# Reading a nanobody interface with chorismate mutase

The starting design is a nanobody set against several helices and a loop of its target, a chorismate mutase domain-containing protein from Bacilli.

Target: MLEEQYQKIDGIDQQLAALFEQRMAVVDEIAQIKFDNQIGLTNIQREKAVMDQRLAAVEEPKFEPYIVDLYQTMILIAKQYQVKKMKALKEQAEA

Starting design: QVQLQESGGGLVQPGGSLRLSCAASGFTFSDNDMYWVRQAPEKGLEWVSVIWYYGGHATYADSVKGRFTVSRDNAKNTLYLQMNSLKPEDAAQYYCAKDFVFSADDLFGVRGQGTQVTVSS

A model of the two together, with the target as the first chain:
Amino acid sequence: MLEEQYQKIDGIDQQLAALFEQRMAVVDEIAQIKFDNQIGLTNIQREKAVMDQRLAAVEEPKFEPYIVDLYQTMILIAKQYQVKKMKALKEQAEA
Amino acid sequence: QVQLQESGGGLVQPGGSLRLSCAASGFTFSDNDMYWVRQAPEKGLEWVSVIWYYGGHATYADSVKGRFTVSRDNAKNTLYLQMNSLKPEDAAQYYCAKDFVFSADDLFGVRGQGTQVTVSS
């Protein structure tokens, strides 16, 4: 009954996972740059700009609320990664 | 102007509990991630926790995970830290902050006097 739909989602998920790893690699670079240049973790203006850009690019209005939730979650995950990396970098610099 | 006032510190025995508060004013509290940091004598500033402005999610340093709980009340502009199962290693001056910079070598972004937590038998 649903095998065809599940196979389509499985294929899409493969691409999503690969892109997410690429995104996190950039987040890792950003965290290092912030630490090296004494930049704080959070940039509220940038976070709002990212959301506005994603909302402006939505082609299917019925998906808009779910895209908002997705990007809010991805921004949160990126910040969680950055805080842990910056803590580790600070501990290394103090050792 | 940004004002942060910490309270709720004190002397407790190992295994005891304290609840810290941070009263905030002078900025839009609900739009800001809020941090707890601490400083023990002759040690650098240590990040303890952050509560993110979106969704009430929180992230903790490994040394306090499972024992401390950060929370916020956006209607009262107040940040909280519930500290349970306190250890002598937790003794420090505790500060809240809205603009914490990890690589700074001092209390950058910290605006209050802090509140002292002492753990002794």

Nothing here is measured: structures and binding effects alike come from a model. Numbering is sequential along each chain, and residues are the nanobody's unless marked as the target's.

In CDR2, W52 lies against target L41, L76, K79, Q80 and V83. In CDR1, D33 hydrogen-bonds to target T42 and forms a salt bridge with target K79. CDR3's F102 and framework W47 both meet target V83 and K87.

## 1. D106->G

True or false: D106->G strengthens predicted binding.

Prediction: True, modelled binding improves. Neither residue at this CDR3 position steadily touches the target. Elsewhere, Y60 and D62 gain polar contacts with target K84, and A104 replaces S103 against target F35. Glycine's flexibility may let the loop settle differently. This variant becomes the running best.

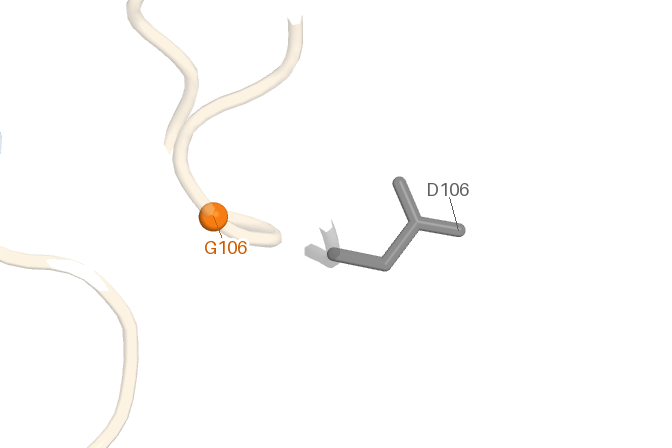
D106->G, with the old side chain gray and the new residue orange; target residues, blue elsewhere, are too distant to appear. These views use one predicted model apiece and draw its polar contacts as dashes; only those that persist from model to model count as bonds in the text.

## 2. D33->W, T59->N, D105->H

Are D33->W, T59->N and D105->H tolerated without loss of predicted affinity?

Prediction: No, much of the computed affinity is lost. Beforehand, D33 bonds to target T42 and K79, T59 touches target V83, and D105 hydrogen-bonds to target Q38. The variant cannot be placed reliably. Losing the salt bridge may contribute, but the three effects are inseparable.

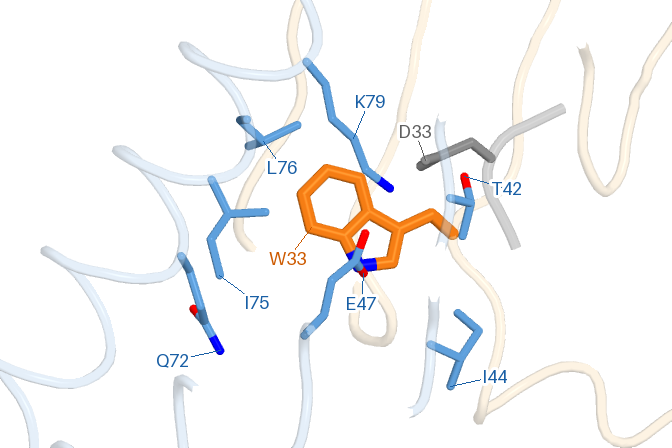
D33->W beside target T42, E47 and K79.

## 3. A58->Y

May I ask whether A58->Y reduces the binder's predicted hold?

Prediction: Yes, the modelled hold is greatly reduced. A58 in CDR2 only grazes target Q80, and the variant has no dependable pose. Tyrosine may be too bulky here, though the contacts do not explain the loss.

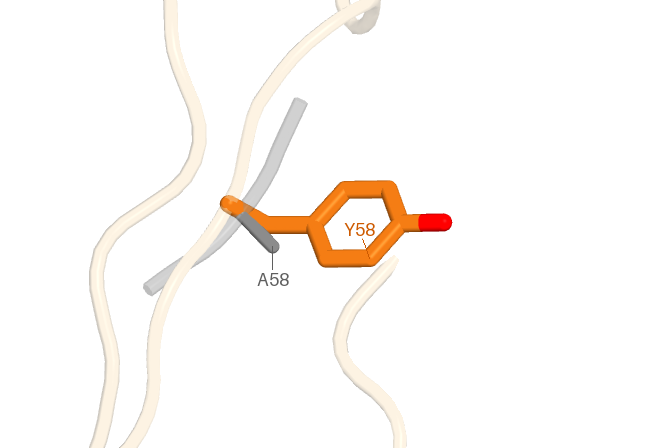
A58->Y overlaid on the earlier pose, with no target residue close enough to show.

## 4. Y35->N, Y53->W, S103->K

True or false: Y35->N, Y53->W and S103->K together strengthen predicted binding.

Prediction: False; modelled binding gets weaker. N35 loses tyrosine's faint touch on target L41. W53 retains contacts with target I44 and E47, as K103 does with target Q38. F102 gains target K90, while A104 leaves target F35. No single substitution can be blamed.

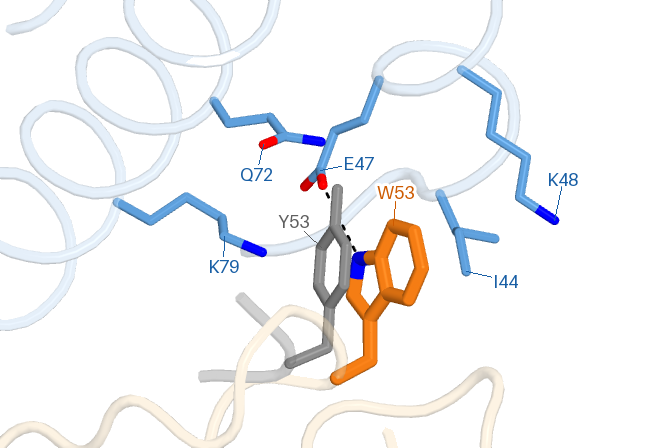
Y53->W near target I44, E47 and K48.

## 5. D33->W, W52->M, F102->L

Are D33->W, W52->M and F102->L tolerated?

Prediction: No, computed affinity falls sharply, and no trustworthy pose emerges. The variant removes the charge paired with target K79 and both CDR rings against target V83. Any of these losses could matter.

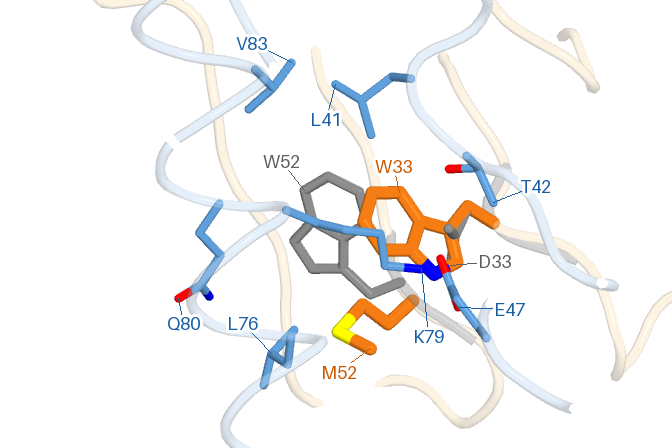
W52->M and D33->W overlaid on the earlier pose, near target T42, L76, K79 and V83.

## 6. D31->A

Does D31->A loosen the predicted hold?

Prediction: No, the modelled hold is about the same. D31 in CDR1 brushes target I44 and K48; alanine brushes only the former, and A61 gains contact with target K87. This peripheral side chain seems to contribute little here. The running best keeps D31.

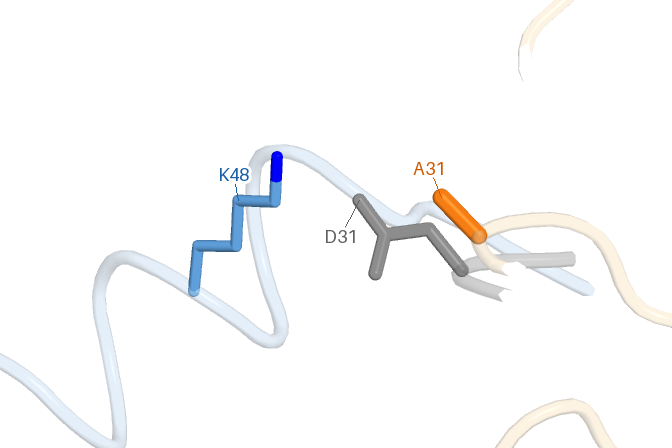
D31->A beside target K48.

## 7. Y54->I

True or false: Y54->I strengthens predicted binding.

Prediction: True, computed binding improves. Tyrosine at this CDR2 position rests against target Q72, whereas isoleucine also reaches target I75 and L76. Its branched, nonpolar side chain probably fits this hydrophobic stretch of helix better. I54 is carried forward.

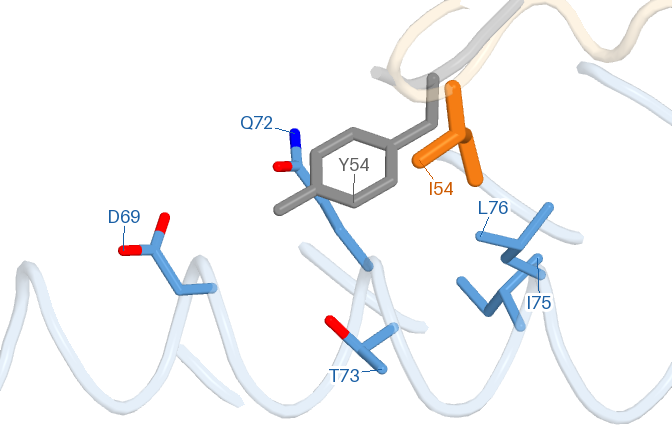
Y54->I beside target Q72, I75 and L76.

## 8. Y53->F, G55->R, F100->I

Are Y53->F, G55->R and F100->I tolerated without loss of predicted affinity?

Prediction: Yes, and computed affinity even improves. Where glycine has no lasting contact, R55 forms a salt bridge with target D69 and hydrogen-bonds to that residue's backbone and to target T73. I100 replaces glancing contacts with a backbone-to-backbone hydrogen bond to target L41. F53 stays against target I44 but, lacking a hydroxyl, loses the bond to target E47.

Elsewhere, L45 gains a backbone hydrogen bond with target K90, and D33 now sits near the like-charged target E47. The new bonds plausibly outweigh the costs, although no substitution is tested alone. All three join the running best.

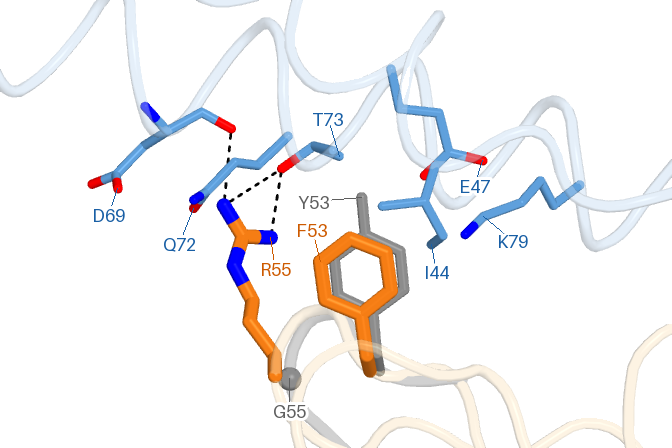
Y53->F and G55->R near target I44, E47, D69 and T73.

## 9. F102->W

Might F102->W reduce the predicted hold?

Prediction: Yes, the modelled hold is reduced. Tryptophan keeps phenylalanine's contacts with target F35, V83, M86 and K87 and adds target K90. However, I100 loses its backbone bond to target L41, suggesting that the larger ring displaces CDR3.

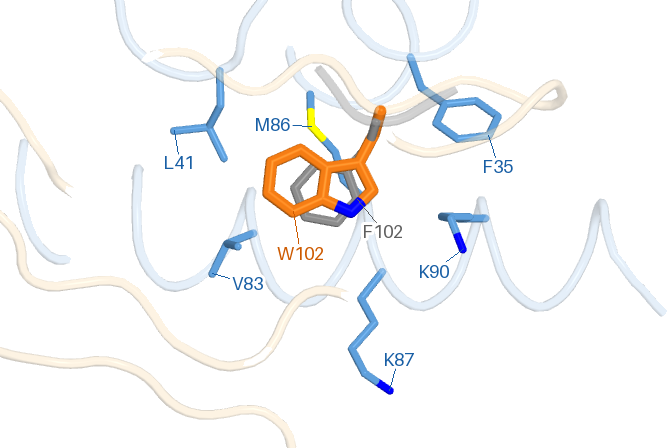
F102->W among target F35, V83, M86, K87 and K90.

## 10. W52->L, H57->R, A104->E

True or false: W52->L, H57->R and A104->E together strengthen predicted binding.

Prediction: False; modelled binding gets much weaker. L52 gains target I75 but gives up target L41, Q80 and V83. R57 adds target Q72 and T73, and E104 adds target A93. The binder shifts, breaking the bond between D33 and target T42. The added contacts apparently cannot compensate.

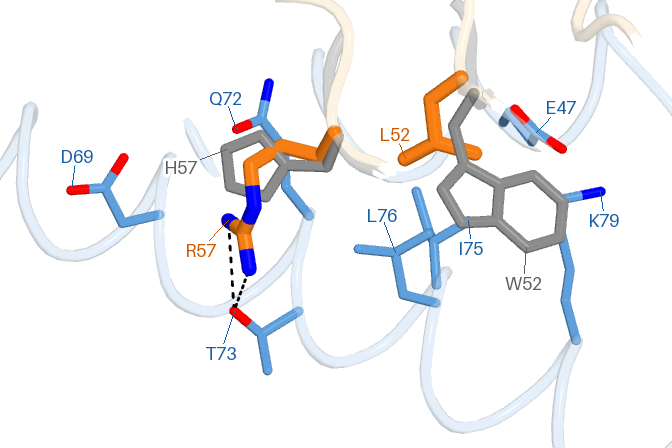
W52->L and H57->R near target Q72, T73, L76 and K79, with the old binder overlaid on the new pose.

## 11. V101->P

Is V101->P tolerated?

Prediction: No, computed affinity drops. Both residues touch target Q38, but I100 loses its bond to target L41 and A104 leaves target F35. Proline's rigid backbone may distort CDR3, outweighing gains such as a salt bridge from E46 to target K87.

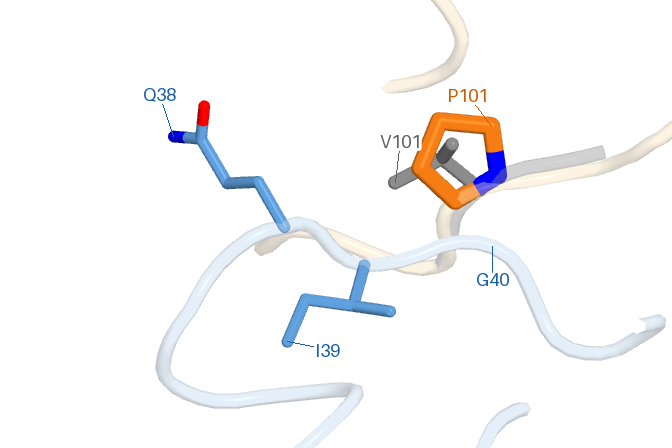
V101->P beside target Q38, I39 and G40.

## 12. D33->S

If I may ask, does D33->S reduce the predicted hold?

Prediction: Yes, the modelled hold is far weaker, with no reliable pose. Serine is shorter and uncharged, so it cannot keep the salt bridge to target K79 and may miss target T42. Aspartate appears valuable despite the nearby target E47.

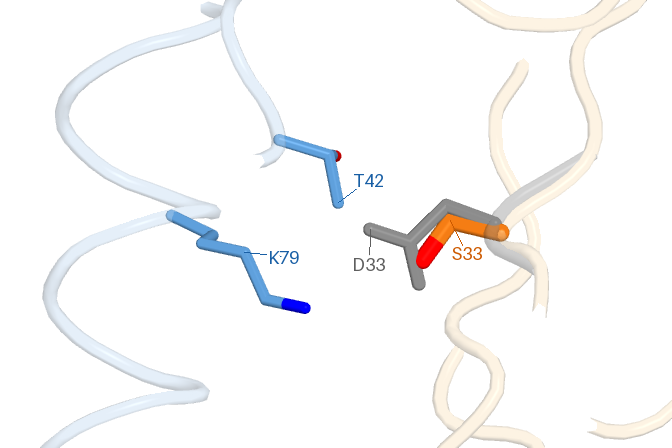
D33->S overlaid on the earlier pose, beside target T42 and K79.

## 13. W52->L

True or false: W52->L alone strengthens predicted binding.

Prediction: False; computed binding is much weaker. Leucine again reaches only target I75, L76 and K79. The binder moves, parting D33 from target T42, L45 from target K90 and W47 from target K87. This substitution alone thus suffices for a large loss like variant 10's.

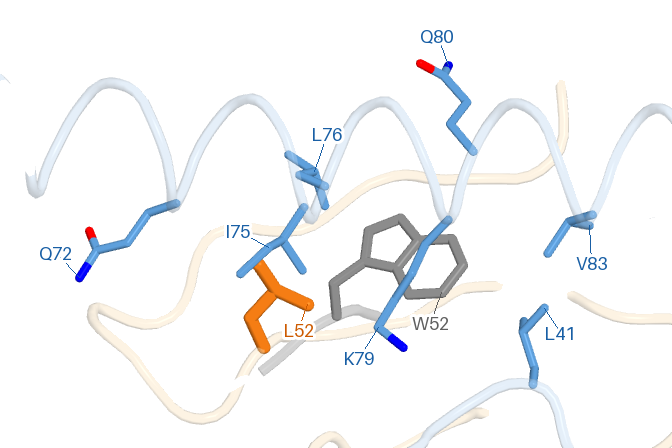
W52->L among target L41, I75, L76, K79 and V83.

## 14. W52->N

Is W52->N tolerated?

Prediction: No, expected affinity falls steeply. Small, polar asparagine retains only target L76, and the binder shifts with the same losses at D33, L45 and W47. Since nonpolar leucine also falls short, tryptophan's broad ring probably sets the binder's position.

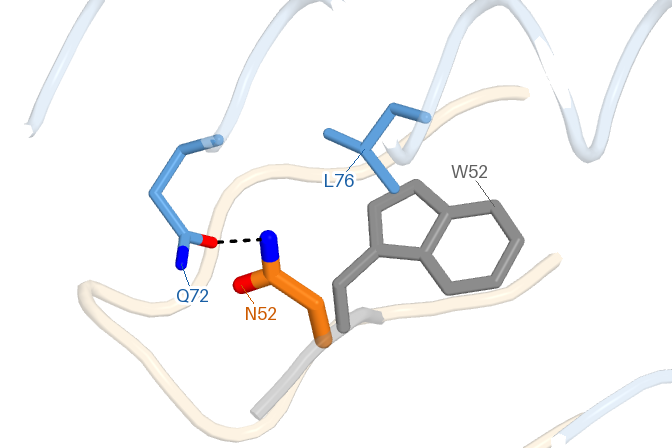
W52->N beside target Q72 and L76, with the old binder overlaid on the new pose.

## 15. S103->D

Does S103->D reduce the predicted hold?

Prediction: Yes, the modelled hold weakens. Both residues lie against target Q38, and Y35 and F102 even gain contacts, so the contacts leave this unexplained. Partly burying a charge may carry a cost.

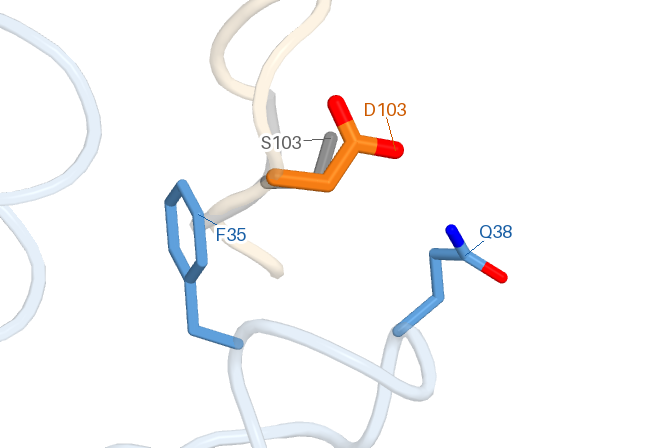
S103->D beside target F35 and Q38.

## 16. I100->L

True or false: I100->L strengthens predicted binding.

Prediction: False; computed binding is essentially unchanged. Both residues bond to target L41 through the backbone, which presumably makes these similar side chains interchangeable. The running best keeps I100.

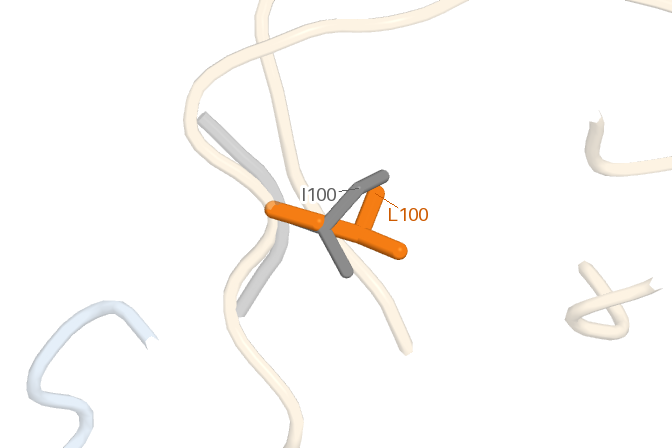
I100->L, with no target residue close enough to show.

## What the predictions favor

The best design overall is variant 8, carrying Y53->F, Y54->I, G55->R, F100->I and D106->G. It is predicted to bind far better than the start, with moderate confidence in its modelled interface.

Final design: QVQLQESGGGLVQPGGSLRLSCAASGFTFSDNDMYWVRQAPEKGLEWVSVIWFIRGHATYADSVKGRFTVSRDNAKNTLYLQMNSLKPEDAAQYYCAKDIVFSADGLFGVRGQGTQVTVSS

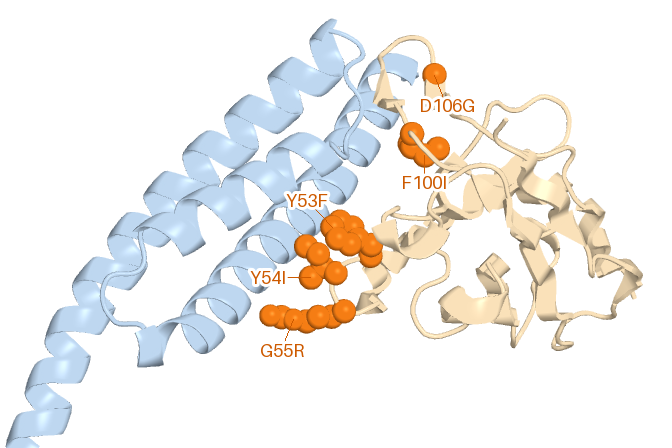
The final complex, with the target pale blue, the binder pale orange and side chains that differ from the start as orange spheres.

Above all, the predictions favor a broad aromatic ring at 52, spanning target L41 to the helix around target K79, and an aspartate at 33 for target T42 and K79. They prefer a branched hydrophobic residue at 54 against target I75 and L76, phenylalanine over tryptophan at 102, and glycine over aspartate at 106. Arginine at 55 appears to suit target D69, though its support comes from a combined variant. Position 31 tolerates alanine, and 100 accepts isoleucine or leucine.

The predictions argue against shrinking W52, removing D33's charge, or placing tyrosine at 58, proline at 101 or aspartate at 103. New contacts seem to pay only while those of W52, D33 and the CDR3 backbone stay intact.